# Editing a nanobody against a Burkholderiales cupin

The starting design was a 116-residue nanobody modelled against a cupin type-2 domain-containing protein from Burkholderiales. All structures and binding changes here came from computation, and none was measured.

Target sequence: MAQAHARPGEVVRLAPYGERLAEHRTTAILKAEQLELVRIVLPAGRGLPEHRAPGEITVLCLEGRIAFDTPAGRQVMQAGDLIHLPRQEPHALLALENASALVTLCIARTA

Starting nanobody: EVKLVESGGGLVQPGGSLRLSCAASGSIDNYEYIGWYRQTPGKQRDLVADITNEDSTNYGDSVKGRFTISRDNTKNTVYLQMNSLKPEDTAVYYCYGKLFFGGRYWGQGTQVTVSS

Predicted structure:
């Protein structure tokens, strides 16, 4: 299902998907000049293997429980929890329950 | 660790067909797009085809109507069906993917040779 990106100034509603989470897919919420926002959707047992982002990211858990792995170890996130990672920091995610999260990626120009 | 592994390359006669596979580690639902580029010696990599997690497809002009990209989410695999192959399709074909909030990844490549 294709979705239009949010326009500047448009309110985006990020309520939990709840029991219908598995019917949704990861989508880009918006892509701006310096920011990309993505809602990731992970059914229980699904995840992202270790990878790196090209810029700083934040991950805000919107629902469910996510095991978040970094070089510092595993931390479990629940709704309302936020983590920040610097550019190129290795990380992996595993949904311990049906989960979704909002990722903000900073797109910085090289000075 | 993110990996993209190509298979299905080989030698084929002009007019023949091949099907390439790209197996992705993790869920391909988390790739914004995944697909294929090709490269001949001394040239830049050219887009062949890609497909989004919403099944939108994009094709290079030289392959439209002959190549079809598809995905199988249960097998975490993207396929490139190549029909009506021509000698100019001879190249190394690379699987390429972009994670939504992450980096861009390349496979190691698979050789396709179309010879008369």
């Amino acid at each position: 299902m294709a979705q239009a990106h949010a326009r500047p100034g448009e309110v985006v509603r990020l309520a939990p998907y709840g029991e219908r989470l598995a019917e949704h897919r990861t989508t880009a919420i918006l892509k701006a000049e310096q920011l990309e926002l993505v809602r990731i959707v992970l059914p229980a047992g699904r995840g992202l293997p270790e990878h790196r982002a090209p810029g700083e990211i934040t991950v805000l858990c919107l629902e469910g429980r996510i095991a978040f792995d970094t070089p510092a170890g595993r931390q479990v996130m629940q709704a309302g929890d936020l983590i920040h990672l610097p550019r190129q920091e290795p990380h992996a995610l595993l949904a311990l329950e049906n989960a979704s999260a909002l990722v903000t990626l900073c797109i910085a120009r090289t000075a | 660790e993110v990996k993209l592994v190509e298979s299905g390359g080989g030698l084929v006669q002009p007019g023949g067909s091949l099907r390439l596979s790209c197996a992705a580690s993790g869920s391909i639902d988390n790739y914004e797009y995944i697909g294929w580029y090709r490269q001949t010696p001394g040239k830049q990599r050219d887009l062949v085809a890609d497909i989004t997690n919403e099944d939108s497809t994009n094709y290079g002009d030289s392959v439209k109507g002959r190549f079809t990209i598809s995905r199988d989410n249960t097998k975490n695999t993207v396929y490139l069906q190549m029909n009506s192959l021509k000698p100019e399709d001879t190249a190394v074909y690379y699987c390429y993917g972009k994670l939504f909030f992450g980096g861009r990844y390349w496979g190691q490549g698979t050789q396709v040779t179309v010879s008369s």

Numbering runs sequentially along each chain, without an antibody scheme. In the binder's CDR3, L99 rested on target H51, F100 on T26, T27, A28 and V38, and F101 on I40, L48, H51 and V103. Binder S27, N30 and N53 hydrogen-bonded to target R46, T26 and the R25–T26 stretch, respectively. Binder E32 formed a salt bridge with target K31, and framework V2 paired backbones with target E50.

All edits were to the binder. Each mutant was built on and compared with the incumbent, the best design at that point.

## 1. K98N/G102Y/G103Y

In CDR3, K98 had grazed target E36, while the glycines lay lightly against the target's R52–P54 loop. With K98N/G102Y/G103Y in place, the binder was predicted to fall far short of the incumbent. No reliable pose emerged. The tyrosines may have crowded the loop, though the lost charge could also have mattered.

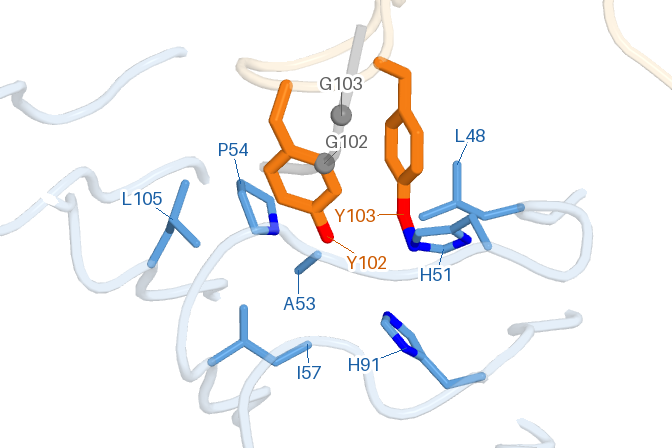
G102Y and G103Y near target H51, A53 and P54, with old side chains gray, new ones orange and target residues blue. Dashes in these pictures mark polar contacts in a single prediction; the discussion ignores those that don't recur across predictions.

## 2. N30R/F101V/G102R

N30 had hydrogen-bonded to target T26 and leaned on L48, F101 had covered I40, L48, H51 and V103, and G102 had skimmed R52–P54. The takeaway for this mutant was that predicted binding deteriorated sharply. Its placement was uncertain. Valine offers much less packing surface than phenylalanine, but either arginine could have shared the blame.

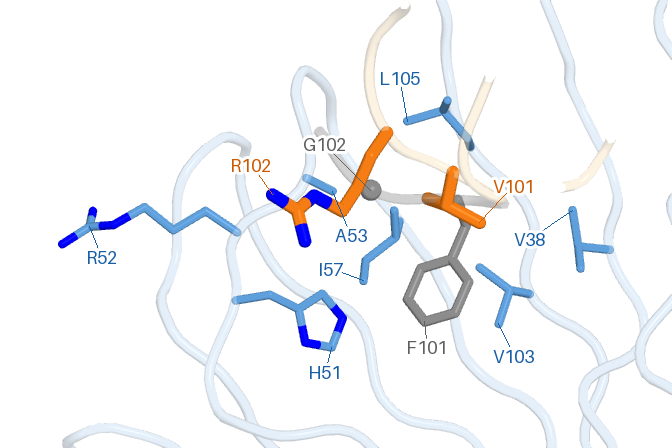
F101V and G102R with target V38, H51, R52 and V103.

## 3. F100R/G103V/Y105L

F100 had packed against target T26, T27, A28 and V38, while G103 and Y105 made only glancing contact around R52. For this variant, computed affinity fell far below the incumbent's. There was no dependable pose to inspect. Putting a charge on a largely nonpolar patch was one plausible cost, although no edit was isolated.

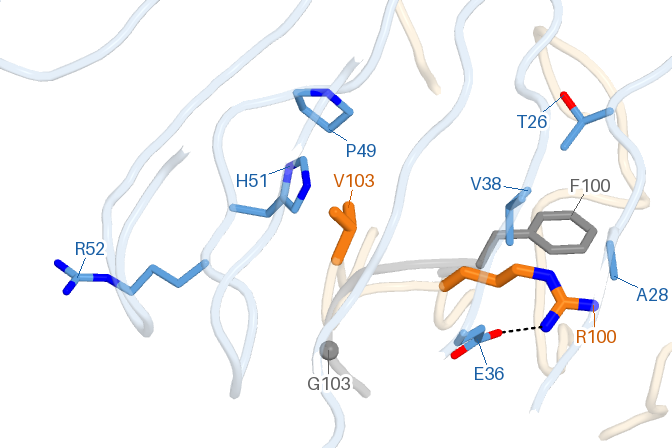
F100R and G103V with target T26, V38, H51 and R52.

## 4. N30K

This edit replaced only the CDR1 asparagine that bonded to target T26 and rested on L48. Carrying N30K, the binder was expected to bind less readily. The complex could not be modelled with confidence. Lysine is longer and charged, and perhaps could not reproduce the amide's close fit.

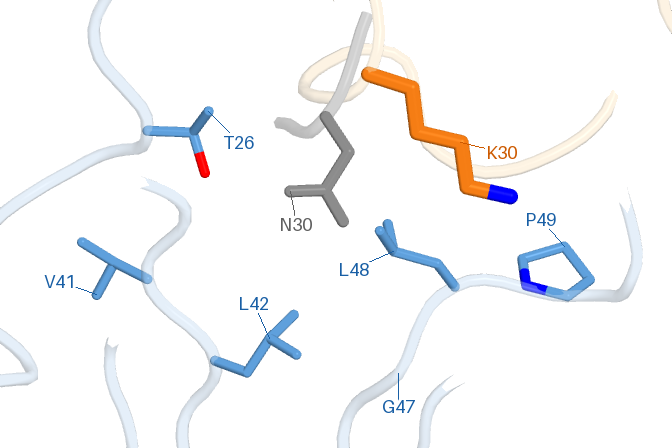
N30K with target T26, L42, G47 and L48.

## 5. D29Y

D29, in CDR1, had only brushed target R25, T26 and R46. Predicted binding with D29Y held about level. The tyrosine packed against target R25 and hydrogen-bonded to it, but binder N30 lost its bond to T26. The gain and loss may have cancelled, and the edit was not kept.

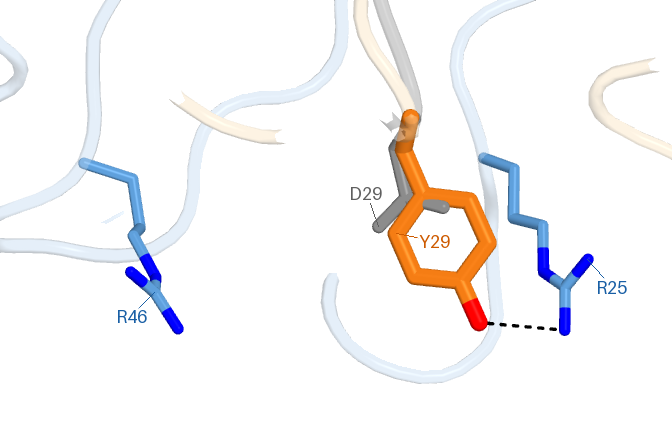
D29Y with target R25 and R46.

## 6. N53F/G103L/Y105D

N53, in CDR2, had hydrogen-bonded to target R25 and T26, while G103 and Y105 sat loosely near R52. With these edits in place, the binder underperformed the incumbent by a wide predicted margin. No trustworthy pose resulted. Phenylalanine cannot replace asparagine's side-chain bond to the T26 backbone, which may have been part of the cost.

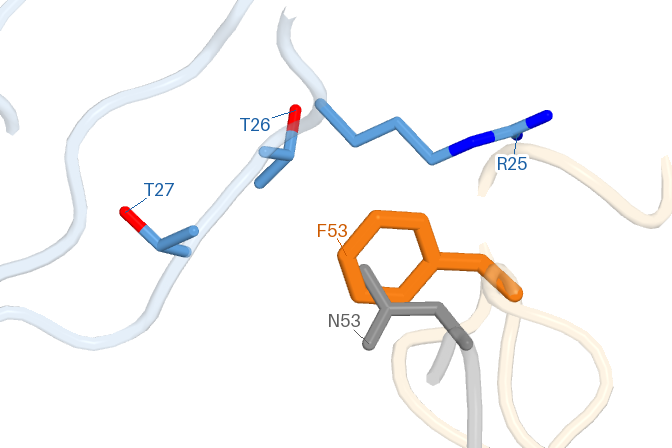
N53F with target R25, T26 and T27.

## 7. G26L/E32Q/G102V

G26 had grazed target P49, and G102 the R52–P54 loop. E32 had paired with target K31 while sitting near the like-charged E36. The takeaway here was a steep decline in computed binding. The pose was unresolved. Glutamine would relieve the repulsion but forfeit the salt bridge, and replacing the glycines may have strained the binder's loops.

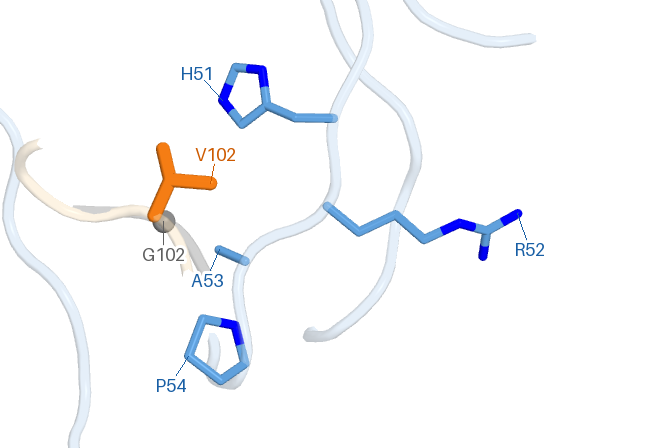
G102V with target H51, R52, A53 and P54.

## 8. L99I/G102A/G103D

L99 had packed on target H51, and the glycines had hardly engaged R52–P54. For the L99I/G102A/G103D variant, predicted affinity rose above the incumbent's.

I99 only brushed target L48 and H51, but A102 now packed on H51. D103 paired backbones with target R52 and hydrogen-bonded to Q88, and binder Y105 gained a bond to the R52 backbone. A small methyl group and a short polar side chain plausibly suited this loop, though the credit could not be divided. All three edits were carried forward in the new incumbent.

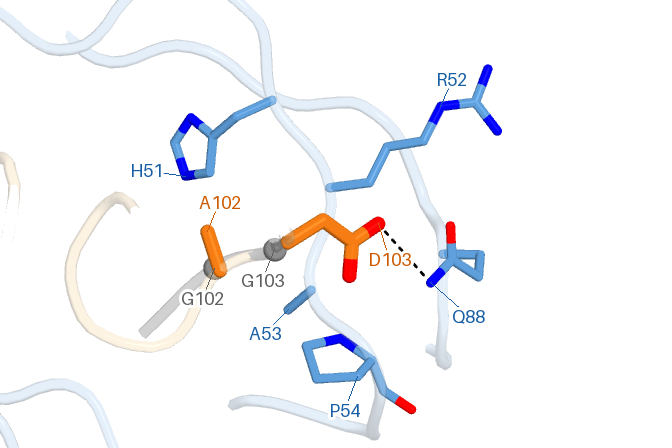
G102A and G103D with target H51, R52, P54 and Q88.

## 9. E32F

E32 had supplied the salt bridge to target K31, close to E36. Once it carried E32F, the binder was predicted to bind far less readily. No convincing pose was found. The charge pair was probably worth more than the nearby repulsion cost, although the ring's bulk could also have hurt.

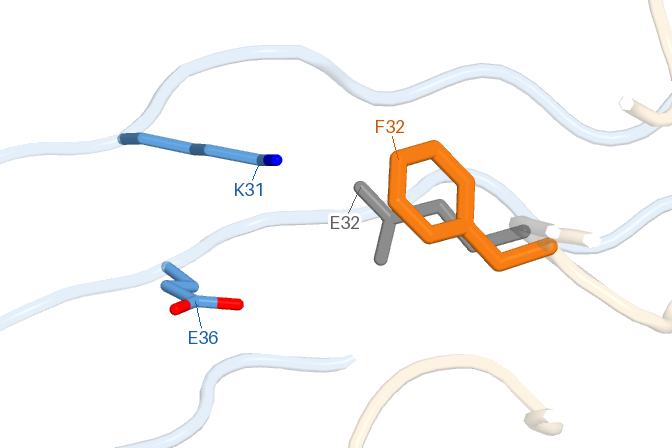
E32F with target K31 and E36.

## 10. D103P

D103 had bonded to the target's R52 backbone and to Q88. Modelled binding with D103P worsened greatly. The binder had no reliable placement. Proline lacks both a backbone NH and a polar side chain, and it restricts loop shape, so it probably could not preserve those bonds.

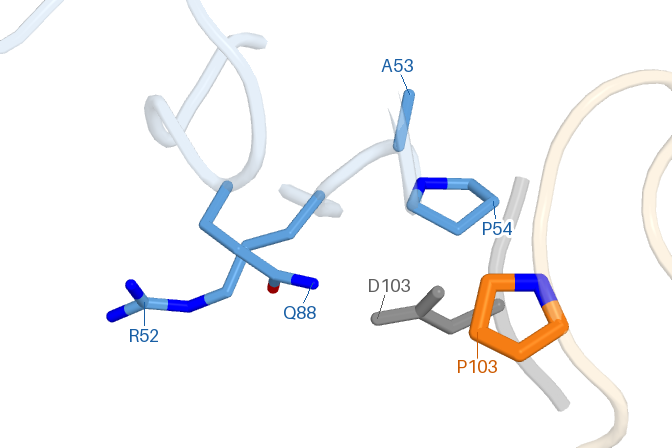
D103P with target R52, A53, P54 and Q88.

## 11. I99K

I99 had made only slight contact with target L48 and H51. With I99K in place, the binder trailed far behind the incumbent in predicted binding.

The pose shifted, and K99 found no stable partner. CDR2 gained contacts with target R25 and T27, including a salt bridge from binder D55 to R25. However, binder V2 lost its bond to E50, and N30 let go of T26 and L48. A nonpolar residue at 99 may help position the loops even while contributing little direct contact.

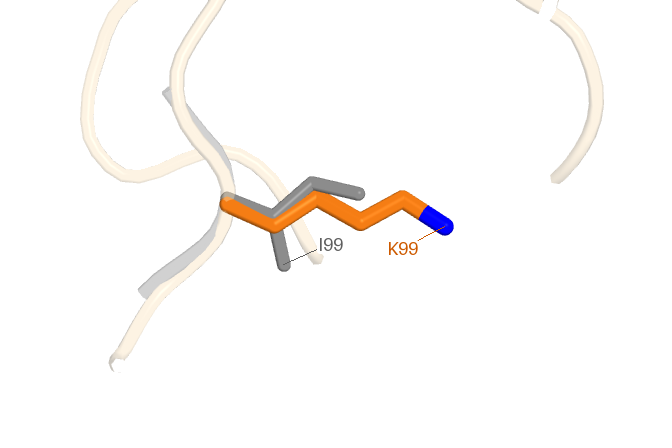
I99K with the old binder laid onto the new pose and no target residue close enough to draw.

## 12. F101Y

In the incumbent, F101 lay against target V38, I40, L48, H51 and V103. The takeaway for F101Y was that predicted binding improved.

The tyrosine kept I40, H51 and V103, traded V38 and L48 for A53 and I57, and hydrogen-bonded to target H51 and H91. Tyrosine likely suited this site because its ring could cover the nonpolar residues while its hydroxyl reached the histidines. The edit was kept, making this mutant the incumbent.

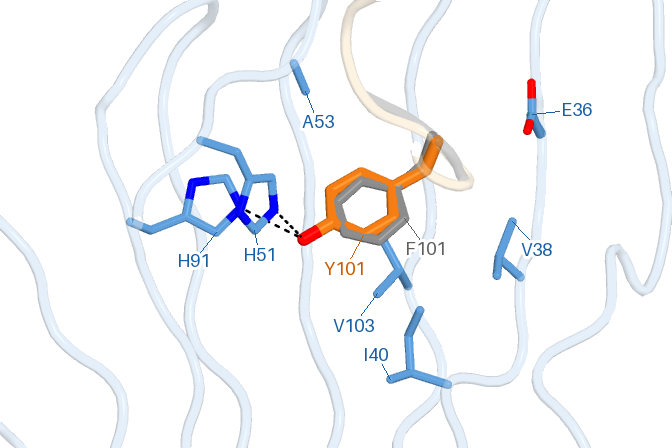
F101Y with target I40, H51, A53, H91 and V103.

## 13. S27W/E54Y/Y101M

S27 had hydrogen-bonded to target R46, E54 had skimmed R25 and T27, and Y101 had packed around I40 while bonding to H51 and H91. For this variant, expected affinity dropped well below the incumbent's.

W27 packed on target L42, P43 and R46 and paired backbones with G47, while Y54 rested on R25. M101 lay toward target E36, V38 and V103–L105, away from the histidines. Losing the tyrosine's contacts may have outweighed the gains elsewhere.

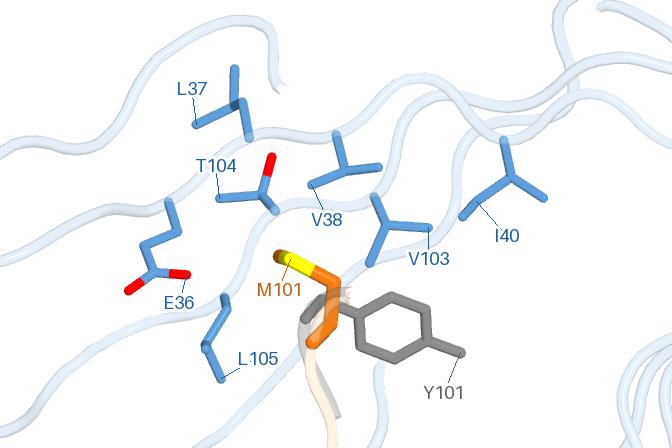
Y101M with target E36, V38, V103 and L105.

## 14. D29N/F100Y/Y101Q

D29 had grazed target R25 and T26, F100 had covered T26, T27 and V38, and Y101 had engaged H51 and H91. With these edits, the binder was computed to bind much less readily.

N29 changed little, and Y100 lost T27. Q101 left the histidines and bonded to the backbone of target E36 and V103. The backbone pairings of binder V2 with E50 and D103 with R52 also disappeared, suggesting a looser hold along that loop.

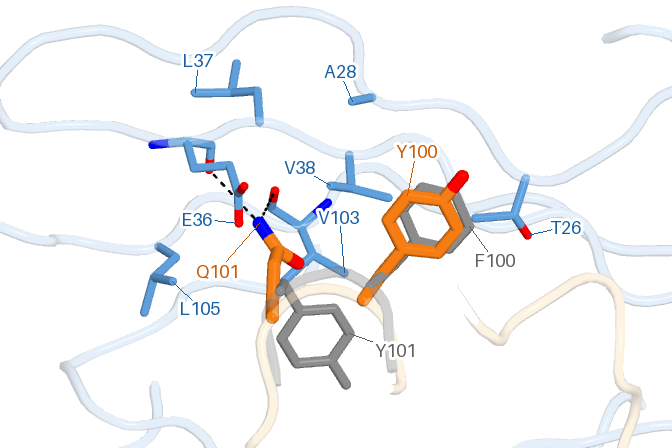
F100Y and Y101Q with target T26, E36, V38 and V103.

## 15. F100K

F100 had rested on target T26, T27 and V38. Predicted binding with F100K worsened markedly. The lysine still touched T26 and V38 and added a bond to the T26 backbone, but lost T27. That bond apparently could not repay the loss of a broad ring and the cost of a charge on this patch.

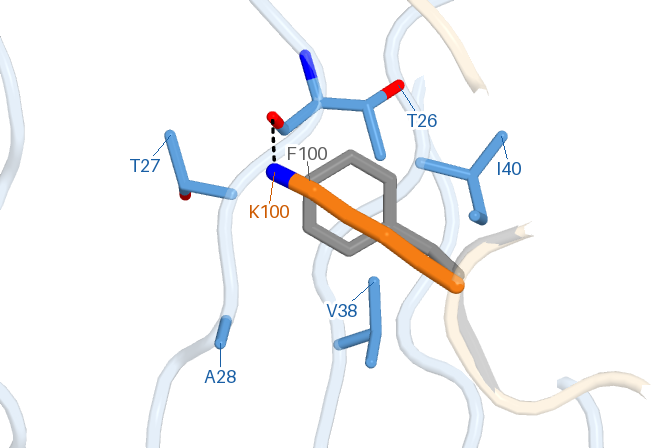
F100K with target T26, T27, A28 and V38.

## 16. F100Y/Y101L/D103S

F100 had packed on target T26, T27 and V38, Y101 had bonded to H51 and H91, and D103 to R52 and Q88. With this combination in place, the binder was predicted to underperform the incumbent badly.

Y100 again lost T27, and S103 kept the R52 backbone bond but lost Q88. L101 settled near target E36, V38, V103 and L105, much as methionine and glutamine had. That recurring move away from the histidines offered a likely explanation, though none of those edits was tested alone.

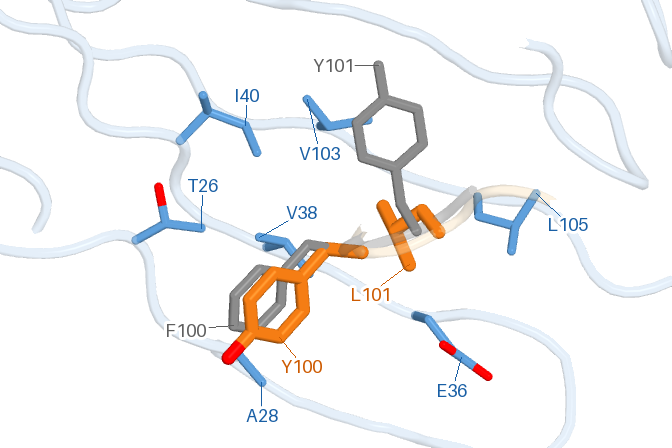
F100Y and Y101L with target T26, E36, V38 and L105.

## What this target wants from a binder

The best design was mutant 12, carrying L99I/F101Y/G102A/G103D. It was predicted to bind far better than the start, with moderate confidence in the modelled interface.

Final nanobody: EVKLVESGGGLVQPGGSLRLSCAASGSIDNYEYIGWYRQTPGKQRDLVADITNEDSTNYGDSVKGRFTISRDNTKNTVYLQMNSLKPEDTAVYYCYGKIFYADRYWGQGTQVTVSS

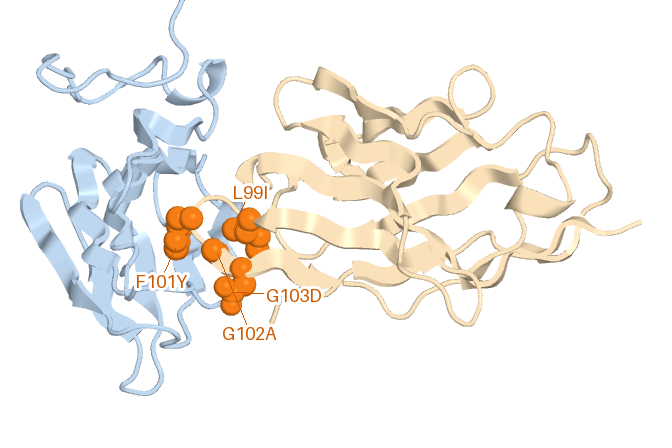
The final complex, with the target pale blue, the binder pale orange and side chains that differ from the start as orange spheres.

The predictions favored an interface centered on CDR3, with phenylalanine at binder position 100 over target T26, T27 and V38, and tyrosine at 101 packing on I40, I57 and V103 while bonding to H51 and H91. They also favored a nonpolar residue at 99, a small one at 102 against H51, and aspartate at 103 reaching the R52 backbone and Q88, although the edits installing those three were only tested together. Around that core, they supported keeping binder N30 beside target T26 and the acidic E32 opposite K31.

The predictions disfavored lysine at binder positions 30, 99 and 100, phenylalanine at 32 and proline at 103. Larger residues at 102 and nonaromatic ones at 101 also fared poorly, though only in combinations. Extra contacts around target R25 never came with a net predicted gain.